A glutamate on a loop of inorganic pyrophosphatase from Actinomycetes marks this site, sitting just ahead of a hydrophobic strand on a surface rich in acidic side chains. The binder is an antibody Fv, with heavy and light chains written HC and LC, each numbered sequentially rather than by an antibody scheme. All structures and binding effects here are computed, and none is measured at the bench.

Target: MWEQANSLVGDAEIVIDRPAGTPHPKVSSFIYRLDYGFLSGTQGGDGEGIDVWVGSSPARTVSAVACTVDLLKRNAEVKFLWRCSSDEIALVEGFYAPQPQAPVVIHRPK

Starting design: VH: EVQLQQSGADLVKPGASVKLSCTASGFSINTYPVHWVKQRPEQGLEWIGRIYARLDDIKYDPKFQGKATITTDTSSNTAYLQLSSLTSEDTAVYYCASLQYTRRGLRAYWGQGTSVTVSS VL: DIQMTQSPASLSASVGETVTITCRASGNIYGELAWYQQKQGKSPQLLVYSASNLADGVPSRFSGSGSGTQYSLKINSLQPEDFGSYYCQHLFRFPFTFGGGTKLEIK

Computed backbone of the complex, before any changes:
Amino acid sequence: MWEQANSLVGDAEIVIDRPAGTPHPKVSSFIYRLDYGFLSGTQGGDGEGIDVWVGSSPARTVSAVACTVDLLKRNAEVKFLWRCSSDEIALVEGFYAPQPQAPVVIHRPK
Amino acid sequence: EVQLQQSGADLVKPGASVKLSCTASGFSINTYPVHWVKQRPEQGLEWIGRIYARLDDIKYDPKFQGKATITTDTSSNTAYLQLSSLTSEDTAVYYCASLQYTRRGLRAYWGQGTSVTVSS
Amino acid sequence: DIQMTQSPASLSASVGETVTITCRASGNIYGELAWYQQKQGKSPQLLVYSASNLADGVPSRFSGSGSGTQYSLKINSLQPEDFGSYYCQHLFRFPFTFGGGTKLEIK
């Protein structure tokens, strides 16, 4: 699973549409602390590109996955955490913590 | 207005190296990736590679590994293509391009091209 | 890596005719295909993205279609400004390879 995730993200064009420091478009108090966007040429659970968080680690790997259920959209998604250090994974967890559908974050095994 | 301005034509000897420039205006090369494309006389387009400076990510077509080196200087908003160990096969027009995705579409901007001639 | 096979390599047609250019991908590209027009001595210009979406400012006589491995660009009622070269490019996964091109010439 993790090798396939690394290949999927590594082979896709990453499109950043929510740069770090910008607010969530519907809830302005939720600030993106890392770059967030999607993988062009992929299909997520809603048929659109798979969402990705991008960190600054030199290791070009999927560090974790966030599994979300969105009751308003009535969908479930897997979001990749690409190049995220432990501190950056914690920032992503903090982004979701005040939200009603906080994800389960699964860390890449050592 | 988005523009990509490329360096002027170059006449070079076999075995030399050349460094081509592509300066963006109207957008930051840190925000959107820059692609390089080769076109030999009477031949089609070949994708060389692309650099996405914000993500510190460079991709090459395997055919150009070792031939081409793509870099950026974000402070001058300029991307570079360096070609090494030039041969007659490197005689071509070289384009830079920015493919700018959104969730709703794609816009493409191309430089005017730089002619490189390798002659003995 | 995905290779694009474009046909025909050259095509002669008269103003007012309708022509179709095809691209075949060596693997499924899921509609991630762009078409470009290149006029003599000029840079390429985007015509179509995502197989069927016209880029801004492109006349409606151009249309793209296809899915899977097979894609087409159709030009209805050719105009004098439509003569030149046409290229497909997949944008599915790196490397983003081009088709070999089609030179469209006036008959």

At the start, that glutamate, target E13, forms a salt bridge with HC R50 and lies against HC Y101 and LC F94. CDR-H2 covers target I14 and I16 and pairs charges with target D35 and R60, while CDR-H3 reaches target D17 and D51. Each step modifies the incumbent, the best design so far, and is judged against it.

Substitution set HC D56W and HC R103I; predicted standing against the incumbent: far below it. In the incumbent, HC D56 in CDR-H2 holds target R60 through a salt bridge and a backbone hydrogen bond. HC R103 in CDR-H3 pairs with target D17 and D51 and rests on F38. Both become hydrophobic residues that cannot pair with a charge. The variant has no reliable pose, and the blame cannot be divided.

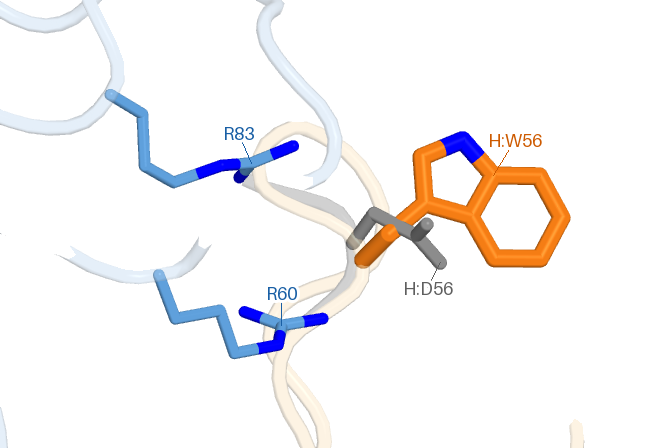
HC D56W near target R60 and R83, with the old side chain gray, the new one orange and target residues blue. Dashes in these pictures mark polar contacts in a single prediction; a bond that most other predictions lack is treated as absent in the text.

As far as predicted binding goes, HC L55Y with HC D56N is strongly detrimental. HC L55, also in CDR-H2, lies on target I14 and I16 and makes a backbone hydrogen bond to R83. Tyrosine needs more room, and asparagine removes the charge facing target R60. Either might unsettle the loop, but the placement is too uncertain to show new contacts.

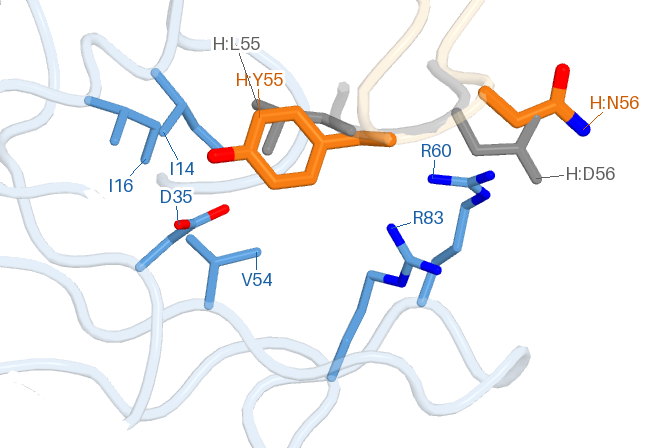
HC L55Y and D56N laid onto the earlier design's pose, with target I14, I16, V54, R60 and R83.

The LC E32N variant is predicted to bind the target better. This CDR-L1 glutamate sits against target G41, whereas asparagine only grazes it, so added contact does not explain the gain. Removing a negative charge near an acidic surface is a plausible reason. LC N32 enters the incumbent.

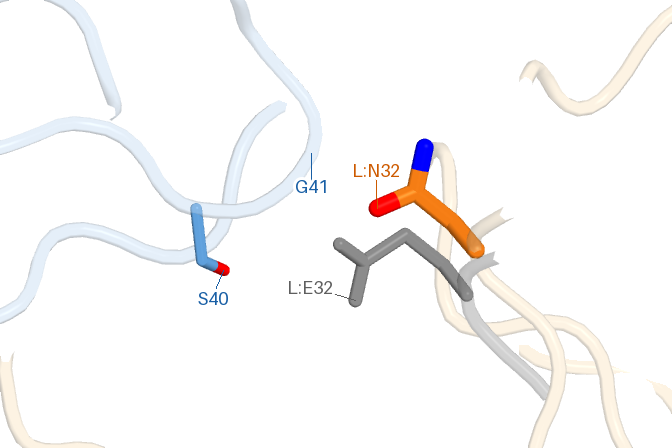
LC E32N beside target S40 and G41.

Substitution set HC Y52L and HC R54Y, both in CDR-H2; computed standing: well behind the incumbent. Leucine at HC 52 brushes target E13 and I14, as tyrosine does, but no longer reaches I16. At HC 54, a salt bridge with target D35 is traded for packing on I16. HC P33 and R103 gain packing on target E13 and D17, respectively, and LC R93 leaves target D11. The lost charge pair is a likely cost, though the lost ring may matter too.

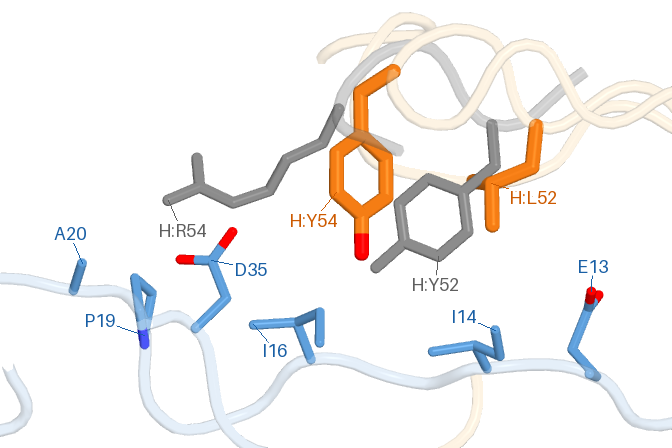
HC R54Y and Y52L with target E13, I14, I16 and D35.

For modelled binding, HC K59V with HC T102V is detrimental. HC K59 in CDR-H2 donates a hydrogen bond to the backbone of target G10. Valine has no side-chain donor and merely skims target R60. In CDR-H3, HC 102 loses its faint touch on target F38, and elsewhere HC D56 loses its backbone bond to target R60. The missing polar contacts probably contribute.

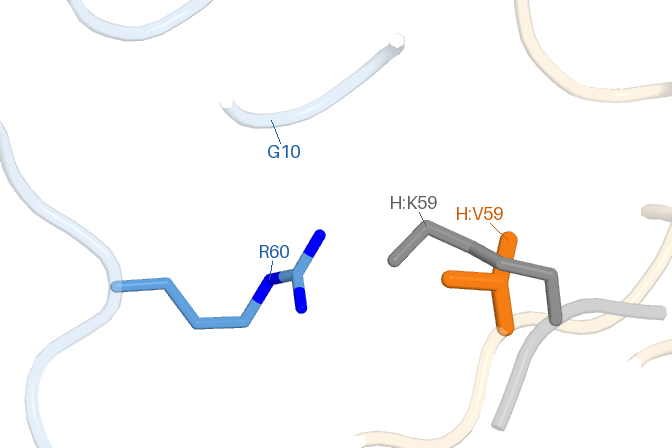
HC K59V with target G10 and R60.

The HC Y52W variant is expected to bind much worse. Tyrosine has only light contact with target E13, I14 and I16, while tryptophan presses onto I14, V15 and I16. Meanwhile, HC K59 loses its bond to target G10. More packing is no benefit here, perhaps because the larger ring displaces the rest of CDR-H2.

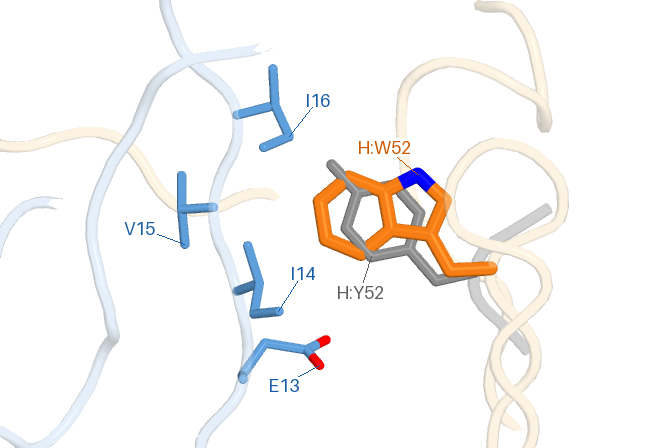
HC Y52W along target E13, I14, V15 and I16.

Substitution HC L55F; predicted standing: it underperforms the incumbent. Phenylalanine keeps leucine's contact with target I14 and adds V54 and W82, while its backbone bond moves from target R83 to R60. HC Y52 now packs on target I14 and bonds to its backbone. Across the interface, however, LC F94 loses its backbone bond to target D11 and its packing on E13. The extra bulk appears to shift the binder at the light chain's expense.

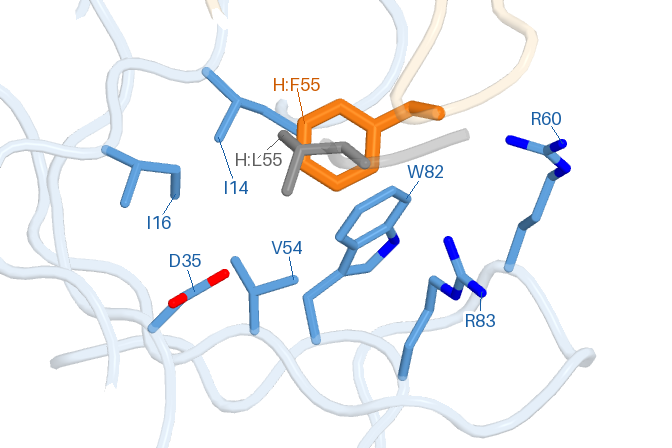
HC L55F among target I14, V54, R60, W82 and R83.

In terms of computed binding, HC Y101W with LC F94P is very harmful. HC Y101 in CDR-H3 spans target E13, V15 and S40; tryptophan gives up E13 and adds a hydrogen bond to S40. LC F94 in CDR-L3 covers target D11, A12 and E13 and bonds backbone to backbone with D11. Proline, which lacks both the aromatic ring and an amide hydrogen, keeps none of this. HC Y52 gains packing and a hydrogen bond on target I14, but HC D56 loses its backbone bond to target R60, and HC K59 comes close to that like charge. The proline is a reasonable suspect, although it is not tested alone.

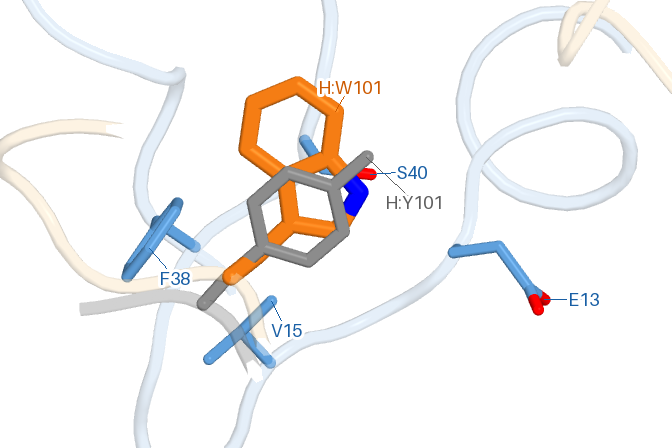
HC Y101W with target E13, V15, F38 and S40.

The HC R103Y variant is predicted to bind about as well as the incumbent. Arginine's salt bridges with target D17 and D51 and its packing on F38 all vanish, and tyrosine finds no lasting partner. HC K59 also releases target G10, and HC Y101 leaves target S40. The contacts do not explain the tie, which suggests these salt bridges add little overall. The incumbent keeps arginine.

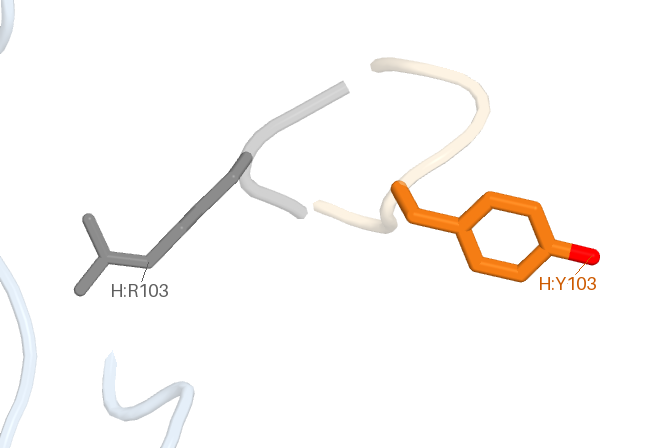
HC R103Y with the old binder laid onto the new pose, where no target residue is near enough to draw.

Substitution set HC P33D and HC Y52L; modelled standing: it trails the incumbent by a wide margin. HC P33 in CDR-H1 just meets target E13, so aspartate could put one acid beside another while freeing a constrained backbone. Leucine again removes the ring at HC 52. No dependable pose emerges to test either explanation.

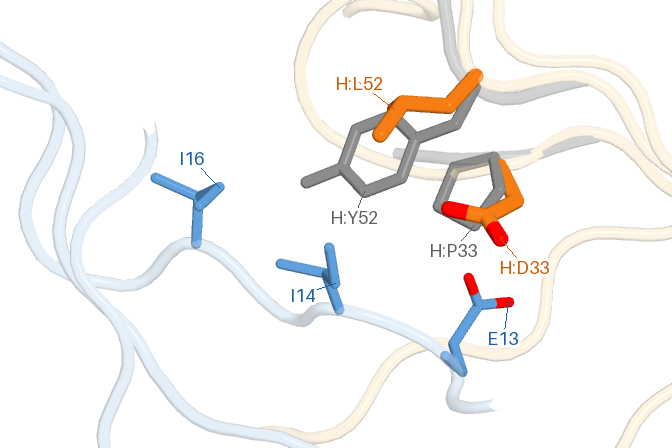
HC Y52L and P33D laid onto the earlier design's pose, with target E13, I14 and I16.

Where predicted binding is concerned, HC L55Y with LC N32H is a large setback. Tyrosine moves off target I14 onto I16 and V54, hydrogen-bonds to D35, and adds a backbone bond to R60 while keeping the one to R83. Histidine sits more firmly on target G41 than asparagine does. HC Y52 gains packing on target I14, but HC K59 loses target G10. Histidine's share is unknown, yet every variant with a ring at HC 55 has fallen short, which suggests a poor fit there.

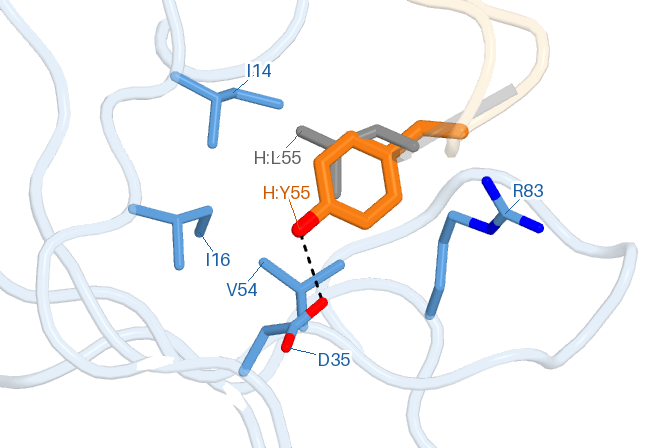
HC L55Y with target I14, I16, D35, V54 and R83.

The variant with HC Y52F and LC N32T is expected to bind about equally well. Phenylalanine keeps tyrosine's light touch on target E13, I14 and I16, so the hydroxyl seems dispensable. Threonine, also neutral, settles closer against target G41. Neither change is carried forward from this step.

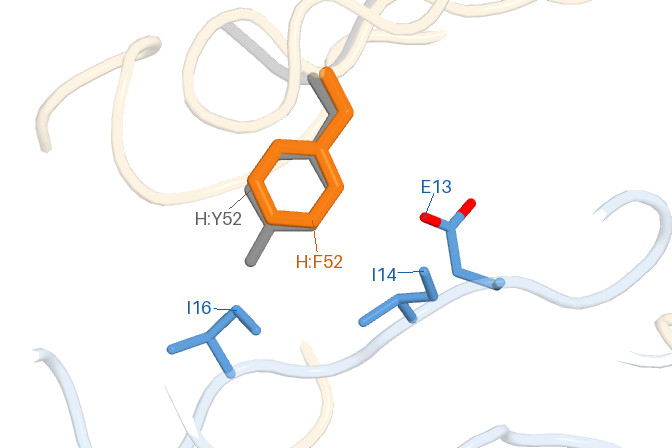
HC Y52F next to target E13, I14 and I16.

Substitution set HC Y52F and LC F92L; computed standing: it outperforms the incumbent. The light contacts at HC 52 are again unchanged, and leucine in CDR-L3 grazes target S40 and G41 just as phenylalanine does. The contacts offer no explanation. The previous step hints that LC L92 contributes, but that step also alters LC 32, so the credit stays with the pair. Both changes are kept.

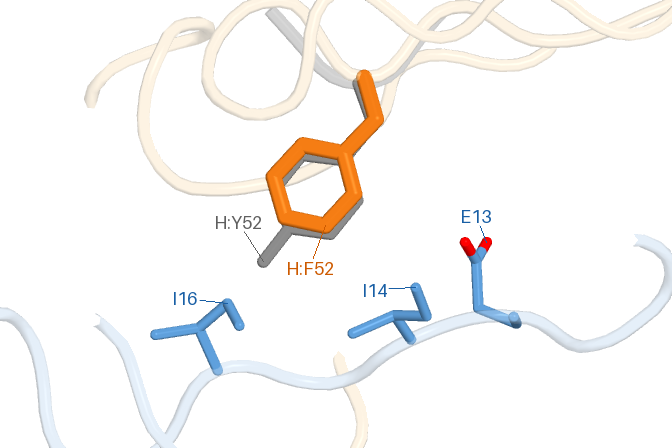
HC Y52F facing target E13, I14 and I16.

For expected binding, HC D57S with HC R103E is unfavorable. In the current incumbent, HC D57 in CDR-H2 has a salt bridge with target R60, which serine cannot make. Glutamate at HC 103 loses arginine's contacts with target D17, D51 and F38. HC Y101 exchanges its packing on target E13 and S40 for a hydrogen bond to S40. Since tyrosine is tolerated at HC 103, repulsion from the target's acids or the lost R60 pairing is a likelier cause than the absence of arginine.

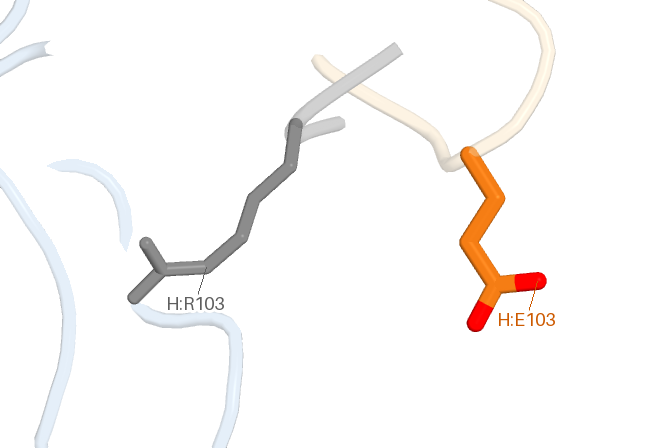
HC R103E with the old binder laid onto the new pose and no target residue close enough to show.

The variant with HC I29L and HC T102Y is modelled to bind about as well as the incumbent. Neither side chain at HC 29, in CDR-H1, holds a contact with the target. Tyrosine at HC 102 skims target F38 no more firmly than threonine. Both positions appear peripheral, and the incumbent stands.

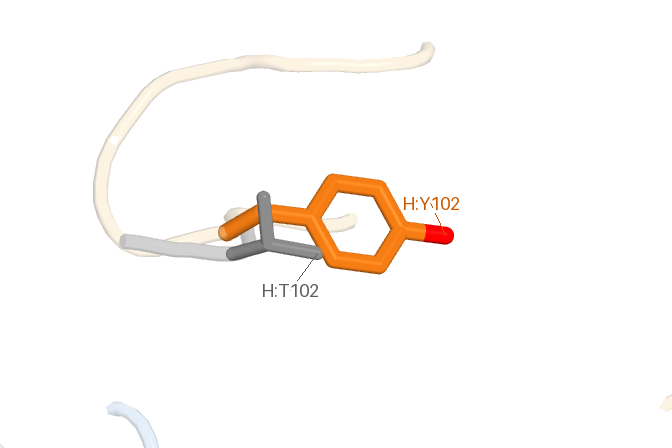
HC T102Y, with no target residue within drawing range.

Substitution set HC Y101F and HC G105S; predicted standing: ahead of the incumbent. Phenylalanine preserves the packing on target E13, V15 and S40 without a hydroxyl. HC 105 has no stable target contact before or after, but neighboring HC R104 gains a salt bridge with target E48. Serine may restrict CDR-H3 in a way that presents this arginine, though neither change is isolated. Both are retained.

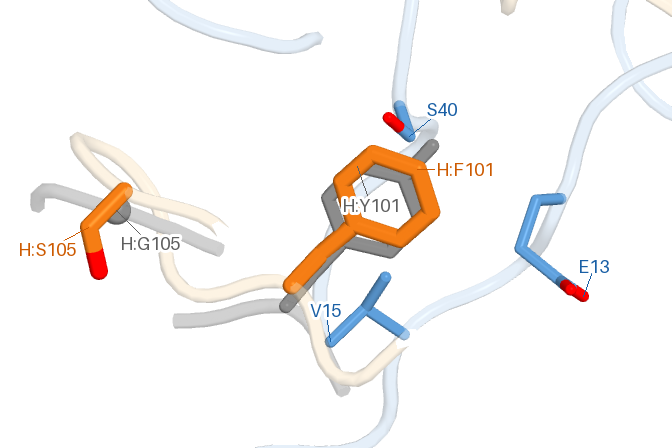
HC Y101F and G105S with target E13, V15 and S40.

The best design overall carries HC Y52F, Y101F and G105S with LC E32N and F92L. It is predicted to bind far better than the start, and its modelled interface is confident.

Final design: VH: EVQLQQSGADLVKPGASVKLSCTASGFSINTYPVHWVKQRPEQGLEWIGRIFARLDDIKYDPKFQGKATITTDTSSNTAYLQLSSLTSEDTAVYYCASLQFTRRSLRAYWGQGTSVTVSS VL: DIQMTQSPASLSASVGETVTITCRASGNIYGNLAWYQQKQGKSPQLLVYSASNLADGVPSRFSGSGSGTQYSLKINSLQPEDFGSYYCQHLLRFPFTFGGGTKLEIK

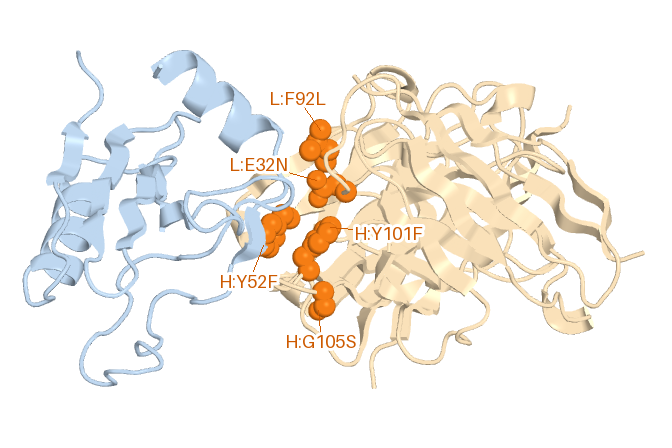
The whole final complex, with the target pale blue, the binder pale orange and side chains that differ from the start as orange spheres.

For this target, the predictions favor moderately sized hydrophobic side chains along the strand: leucine at HC 55 on target I14, I16 and V54, phenylalanine at HC 52 on I16, and phenylalanine at HC 101 over E13, V15 and S40. LC F94 covers target D11 to E13 and supplies a backbone hydrogen bond, with LC R93 alongside on D11.

Around this core, the favored design matches charges. HC R50, R54 and R104 meet target E13, D35 and E48, respectively. HC D56 and D57 engage target R60, and HC K59 bonds to the backbone of target G10. HC R103 pairs with target D17 and D51, although tyrosine does about as well. Near target G41, the predictions prefer a small neutral polar residue at LC 32 and accommodate leucine at LC 92.

The predictions argue against tryptophan at HC 52, aromatic rings at HC 55 and glutamate at LC 32. Less firmly, because the changes come in pairs, they disfavor leucine at HC 52, acids at HC 33 or 103, proline at LC 94 and the removal of CDR-H2's charged residues. Extra packing is a poor guide when it comes with lost hydrogen bonds to the backbone of target G10 or D11.